# Shaping a minibinder for a DUF1653 protein

The target is a bacterial DUF1653 domain-containing protein.

Target sequence: MSADILVHQSVYHFGGQDYPVCVYSRPDGSHVARTAFSAEDVIVNDGPTLEEVLAKHQRLLPLAVNSRQLLRNFRSER

Starting binder: MKKKKKLSEEEEELIEELISNFRELITEYMKIFIQANSSGLSSEEARAYMEEAMKEIVFNARLLLEIIEKSLKQ

The predicted pose of the binder on its target:
């Protein structure tokens, strides 16, 4: 079993909620950033370097988070 | 039996924010597609990025449609 190595861990805070951001380095040198909203709802970004993949992830994550908070608010109104 | 509007001011603001978020998503992903086409990004990398964009676009579109359908059902 080849091992991805956790090389970055941070938290994106928005709207009173914390969203973990993890970046893994693969054996081939590529990187993958992940943030899970649930087991079935995960944002994944691939890239060649930690800096590039993290920048990509941080650009997209606020848009994804906003959508999910809006959905939660809408459904909680029931 | 008929009502003119069922959306609250809060729901109207929600729709406007969602539309704005949707425009930004489309803009970001279309720029990447255009750059991939002109700067030599591999088609696999472009496809993977566009697939992630599609998931987010569909997510936002479904939410917007749910809100609008409730309003129209009145």
């Amino acid at each position: 079993m080849s091992a991805d190595i956790l090389v970055h861990q941070s938290v994106y805070h928005f709207g009173g909620q914390d969203y973990p951001v993890c970046v893994y380095s693969r054996p081939d040198g590529s990187h993958v950033a992940r943030t899970a909203f649930s087991a079935e709802d995960v944002i994944v970004n691939d890239g060649p370097t930690l800096e590039e993949v993290l920048a990509k992830h941080q650009r997209l994550l606020p848009l994804a988070v906003n959508s999910r908070q809006l959905l939660r608010n809408f459904r909680s109104e029931r | 039996m008929k009502k003119k509007k069922k959306l609250s001011e809060e729901e109207e603001e929600l729709i406007e924010e969602l539309i704005s978020n949707f425009r930004e998503l489309i803009t970001e992903y279309m720029k990447i597609f255009i750059q991939a086409n002109s700067s030599g990004l591999s088609s696999e990398e472009a496809r993977a990025y566009m697939e992630e964009a599609m998931k987010e676009i569909v997510f936002n579109a479904r939410l917007l449609l749910e809100i609008i359908e409730k309003s129209l059902k009145q």

All structures and binding effects here come from computation, not measurement.

## 1. What does E28N+I67T do?

The binder's Glu28 forms a salt bridge with the target's Arg59, and its Ile67 rests against the target's Phe74. With both swapped, predicted binding is reduced, and the starting binder remains the working design. The variant has no reliable modelled placement, so its contacts are unknown. Losing a charge, losing hydrophobic surface, or both could be responsible.

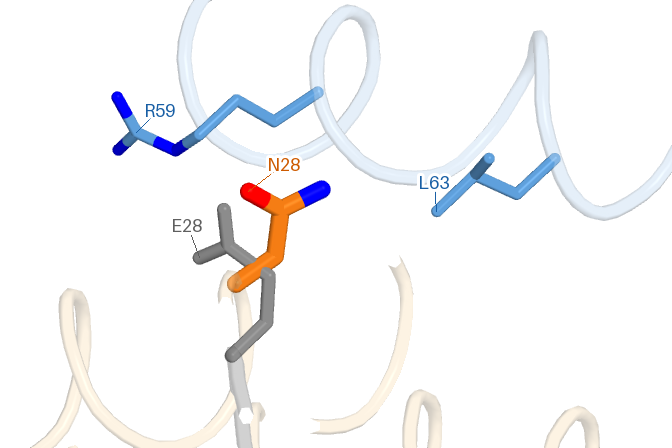
E28N near the target's Arg59 and Leu63, with the old side chain in gray, the new one in orange and target residues in blue. In every panel, a dashed line is a polar contact in that particular model; only those that persist from model to model count as bonds in the text.

## 2. How does serine fare at position 52?

E52S shortens a binder glutamate that only grazes the target's Val44. Predicted binding is essentially unchanged, so Glu52 stays. The serine makes a hydrogen bond to the Val44 backbone, but a new bond need not bring a net gain, since both partners must give up water to form it.

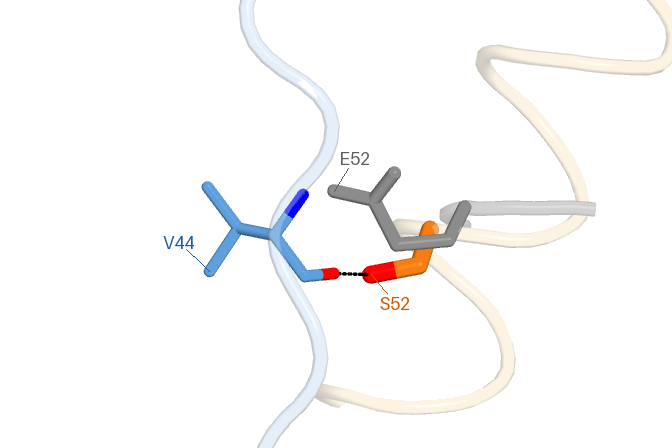
E52S beside the target's Val44.

## 3. What comes of E28I+E56D?

Both binder glutamates form salt bridges, Glu28 with the target's Arg59 and Glu56 with its Arg68. The variant scores below the working design and is dropped. Again, no placement is dependable. Isoleucine cannot pair with a charge, and the shorter aspartate may not reach its partner, but the two effects cannot be separated.

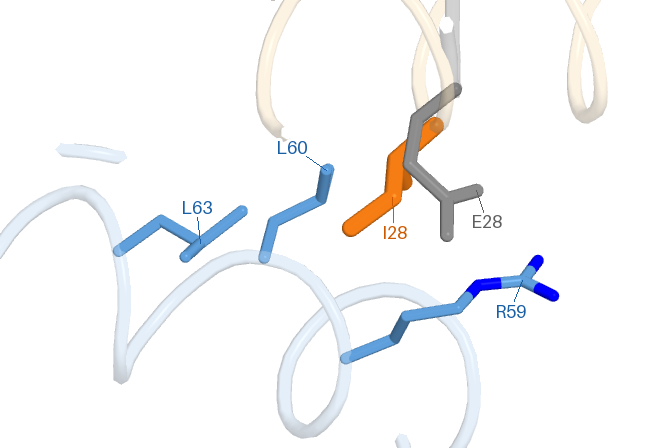
E28I with the target's Arg59, Leu60 and Leu63.

## 4. What happens with serine at position 45?

E45S replaces a binder glutamate that has no lasting contact with the target. Predicted binding is greatly improved, and this becomes the working design.

Ser45 hydrogen-bonds to the target's Lys56 through both side chain and backbone. The binder's Glu52 also settles in, lying against the target's Ile43 and Leu60 and bonding to the Val44 backbone. A small, neutral residue probably lets this end of the helix sit closer than a long, acidic one can.

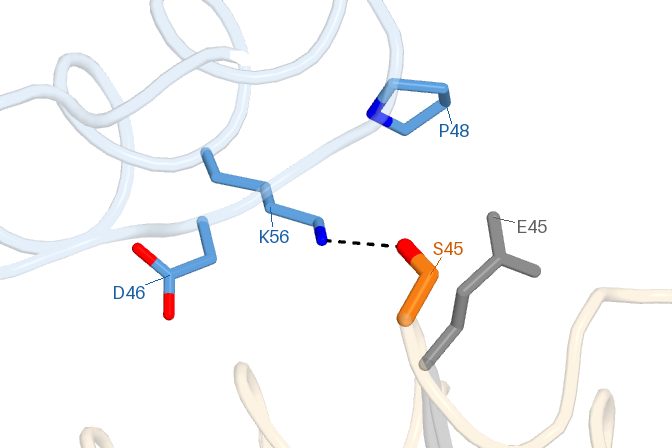
E45S with the target's Asp46, Pro48 and Lys56, the old binder overlaid on the new pose.

## 5. What is the effect of E13Q+K55Y?

The binder's Glu13 makes no regular contact with the target, while its Lys55 just brushes the target's Val42. Swapping them reduces predicted binding, and neither swap is kept. Gln13 stays out of contact, and Tyr55 gains a hydrogen bond to the target's Asp41. However, the binder's Glu52 loses its bond to the target's Val44, and its Glu56 leaves the target's Leu60. The new bond may cost a better fit nearby.

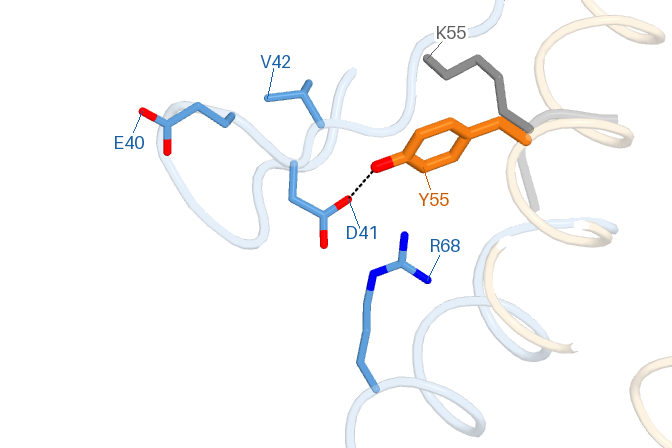
K55Y among the target's Glu40, Asp41, Val42 and Arg68.

## 6. How does glutamine compare with leucine at position 18?

L18Q alters a binder leucine that lies against the target's Leu70. The result scores below the working design, so Leu18 stays. Glutamine still reaches Leu70, but a polar amide is probably a poorer partner for that greasy side chain. Contacts also shift farther away: the target's Leu60 gains the binder's Tyr29 but loses its Tyr49, Glu52 and Glu56.

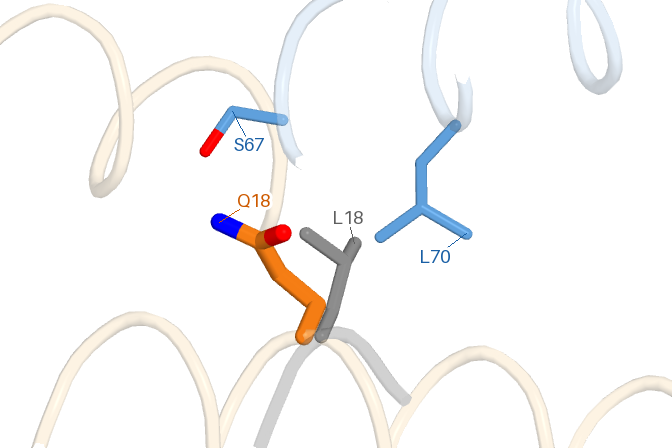
L18Q next to the target's Ser67 and Leu70.

## 7. Where does E10Q+F59H lead?

The binder's Glu10 has no consistent contact at this stage, whereas its Phe59 nestles against the target's Ser67, Arg68 and Leu71. Predicted binding is sharply reduced, and the pair is discarded. Gln10 skims the target's Glu77, and His59 keeps only faint contact with the phenylalanine's former partners. The smaller, more polar ring is the likelier cause, though neither swap is tested alone.

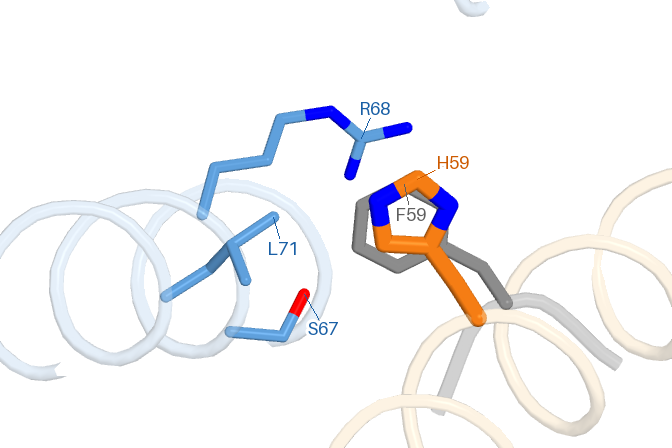
F59H facing the target's Ser67, Arg68 and Leu71.

## 8. What about arginine at position 31?

K31R exchanges one positive residue for another, at a spot where the binder's lysine makes no stable contact with the target. This variant scores above the working design and replaces it.

Arg31 lies against the target's Arg59, while the binder's Tyr49 picks up the target's Asn45. Two positive charges might be expected to repel, but the flat ends of arginines can stack. The binder's Glu28, already paired with Arg59, may help offset the charge.

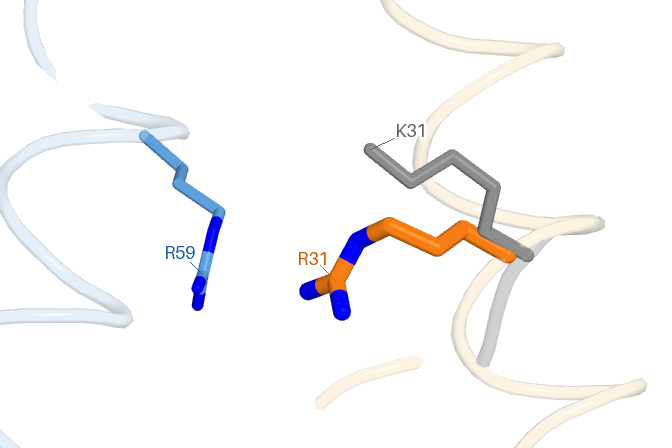
K31R alongside the target's Arg59.

## 9. How does tryptophan do at position 24?

E24W puts a large aromatic ring where the binder's glutamate leans on the target's Leu63. Predicted binding is reduced, and the swap is left behind. Tryptophan touches the same leucine and finds no new partner. The contacts do not explain the drop.

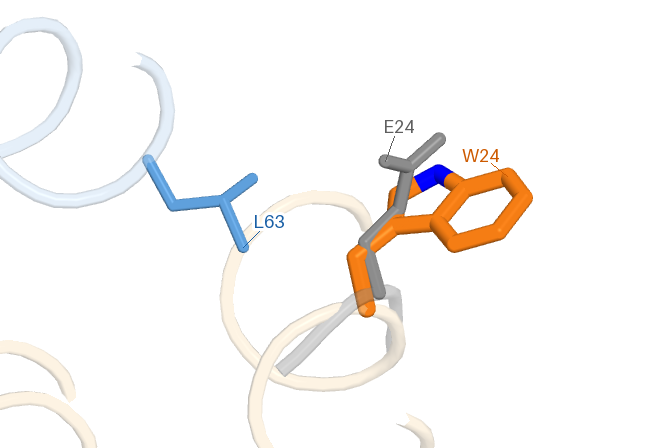
E24W beside the target's Leu63.

## 10. What follows from E28Q+E52F+E66Y+I67V?

The binder's Glu28 and Glu66 form salt bridges with the target's Arg59 and Arg75, respectively. Its Glu66 and Ile67 touch the target's Phe74, and its Glu52 meets the target's Ile43, Val44 and Leu60. The combination scores far below the working design and is set aside.

Both salt bridges vanish, and Phe52 touches only Val44, without the backbone hydrogen bond. Gln28 moves to the target's Leu63, Tyr66 lies against its Leu71 and Phe74, and Val67 keeps Phe74. New contacts elsewhere, including a salt bridge from the binder's Glu11 to the target's Arg78, apparently cannot make up the loss. No single swap can be blamed.

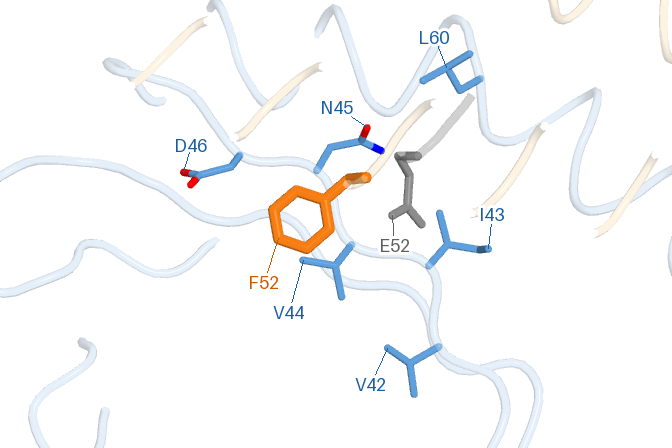
E52F with the target's Val42, Ile43, Val44, Asn45, Asp46 and Leu60.

## 11. How does E24K+S39G+E52D+N60A turn out?

On the binder, Glu24 touches the target's Leu63, Ser39 has no regular partner, Glu52 bonds to the target's Val44 backbone, and Asn60 now only grazes the target's Ser67. Predicted binding is greatly reduced, so the working design stands. Lys24, Gly39 and Ala60 behave much like the residues they replace. Asp52, however, loses the hydrogen bond and only skims the target's Val44, Asn45 and Leu60, making it the main suspect.

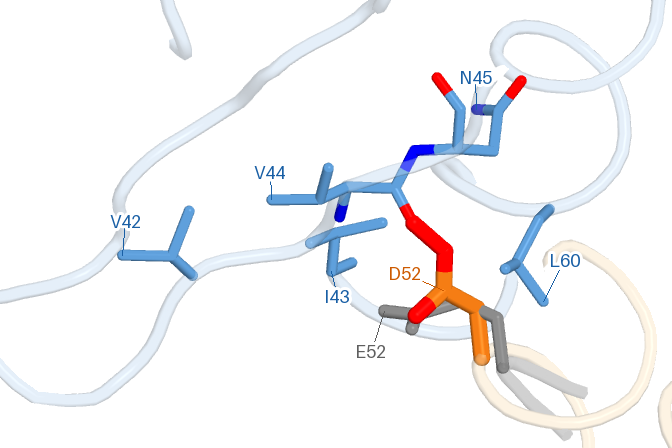
E52D with the target's Val42, Ile43, Val44, Asn45 and Leu60.

## 12. What does E52D do alone?

This swap keeps the charge of the binder's Glu52 but shortens a side chain that spans the target's Ile43, Val44 and Leu60. It scores far below the working design and is not kept.

The model cannot place this binder with confidence, but the swap is evidently enough by itself to cause a large predicted loss. Aspartate may bring its charge into the site without the reach to bond properly. The neutral serine of trial 2 was tolerated, though that was before Ser45 drew this position into the interface.

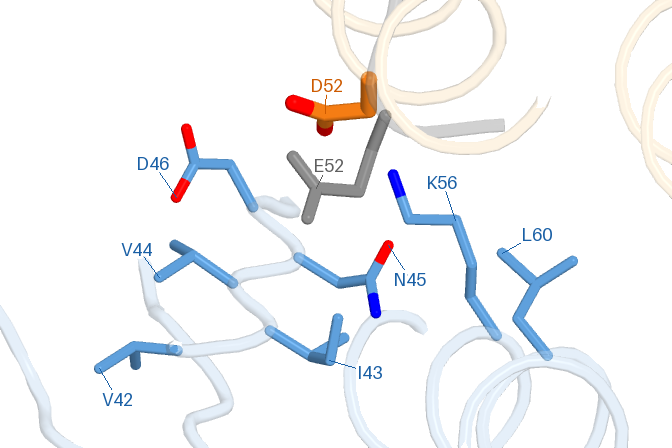
E52D near the target's Val42, Ile43, Val44, Asn45, Asp46, Lys56 and Leu60.

## 13. What does N60A do alone?

The binder's Asn60 hydrogen-bonded to the target's Ser67 at the start, but now makes only glancing contact. With alanine there, predicted binding is about the same, and Asn60 stays. Alanine also grazes Ser67, which gains a hydrogen bond from the binder's Asn21. The amide at position 60 seems dispensable.

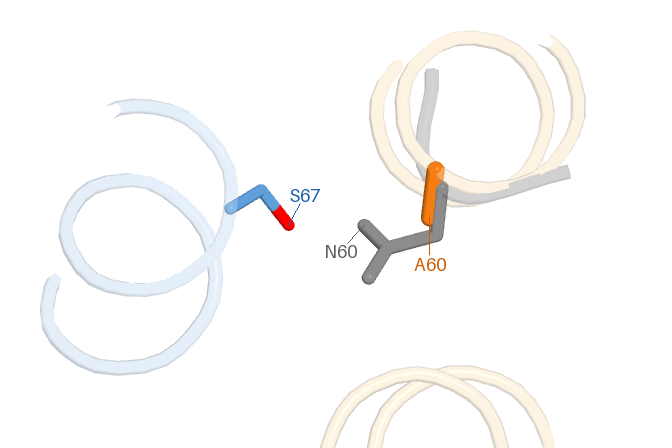
N60A opposite the target's Ser67.

## 14. What difference does A48S+Y49F make?

The binder's Ala48 has no steady partner, and its Tyr49 contacts the target's Asn45, Lys56 and Leu60. Predicted binding is improved, and both swaps enter the working design.

Ser48 hydrogen-bonds to the target's Asp46. Phe49 gives up Asn45 but keeps Lys56 and Leu60. Meanwhile, the binder's Ser45 gains bonds to the target's Glu52 and Lys56. Adding a hydroxyl beside an acid and removing one near a leucine both make chemical sense, so the credit belongs to the pair.

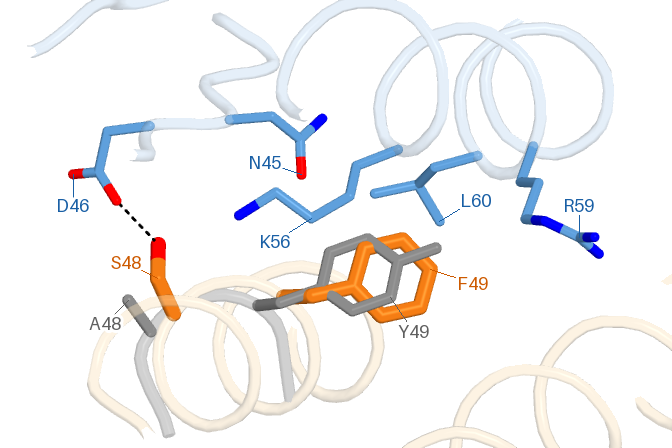
Y49F and A48S with the target's Asn45, Asp46, Lys56, Arg59 and Leu60.

## 15. How does methionine fare at position 17?

E17M removes the charge from a binder residue lying against the target's Leu70. Predicted binding is practically unchanged, and Glu17 is retained. Methionine makes the same contact, which suggests that the carbon stretch of glutamate already supplies what this spot needs.

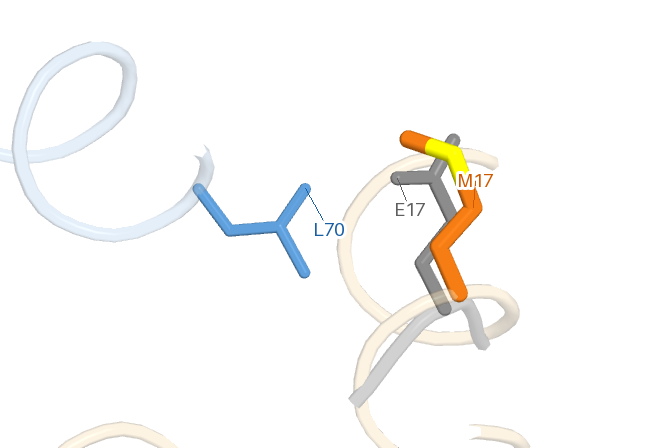
E17M next to the target's Leu70.

## 16. What results from E10K+L14I+E24K+K73A?

The binder's Glu10 now sits near the target's like-charged Glu77. Its Leu14 touches the target's Leu70 and Phe74, its Glu24 touches the target's Leu63, and its Lys73 has no lasting contact. Together, the swaps score above the working design and are carried forward.

Lys10 rests against Glu77, replacing a likely repulsion. Ile14 keeps the leucine's partners and adds the target's Asn73, while the binder's Glu11 reaches Phe74. Lys24 still touches Leu63, and Ala73 stays out of contact. Better charge matching and a closer fit are plausible reasons, but no swap is isolated.

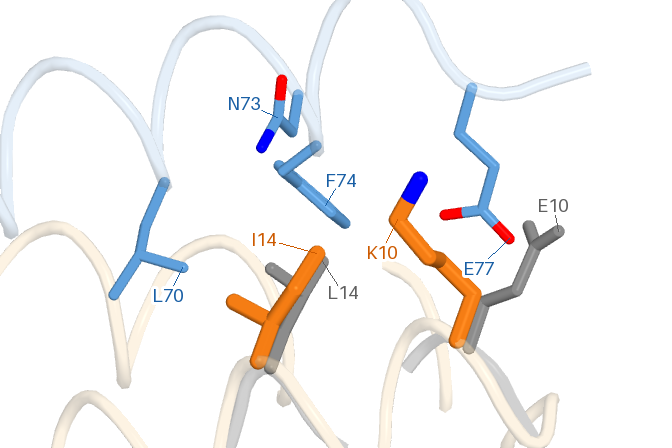
L14I and E10K with the target's Leu70, Asn73, Phe74 and Glu77.

## What does this target want from a binder?

The best design overall carries E10K+L14I+E24K+K31R+E45S+A48S+Y49F+K73A. Its predicted binding is far above that of the start, and its interface is modelled with confidence.

Final binder: MKKKKKLSEKEEEIIEELISNFRKLITEYMRIFIQANSSGLSSESARSFMEEAMKEIVFNARLLLEIIEKSLAQ

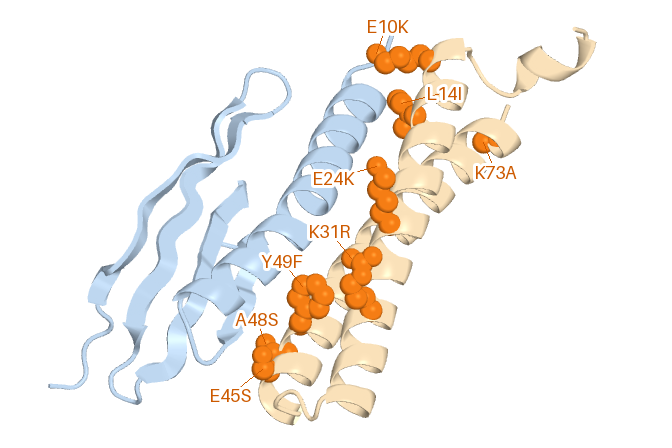
The final complex, with the target in pale blue, the binder in pale orange and side chains that differ from the start as orange spheres.

The predictions favor hydrophobic cover along the target's helical stretch from Leu60 to Phe74. The binder supplies it with aromatic rings at positions 49 and 59 and aliphatic side chains at 14, 25, 63 and 67, and it also prefers leucine to glutamine at 18. Its Asn21 adds hydrogen bonds to the target's Leu63 backbone and Asn66.

Around this patch, the binder's Glu28, Glu56 and Glu66 pair with the target's Arg59, Arg68 and Arg75. Every variant that altered them scored lower, although always alongside other swaps. Arginine is favored over lysine at binder position 31, and lysine at 10 plausibly suits the target's Glu77.

Near the target's strand and Lys56, the predictions favor a small polar residue at binder position 45, the clearest single gain, and a full-length glutamate at 52 to reach the target's Val44 backbone. Serine at 48 fits alongside them, while positions 17 and 60 look more forgiving.

On the binder, the predictions argue against glutamate at 45, aspartate at 52, tryptophan at 24 and probably histidine at 59, and against trading established salt bridges for extra bulk.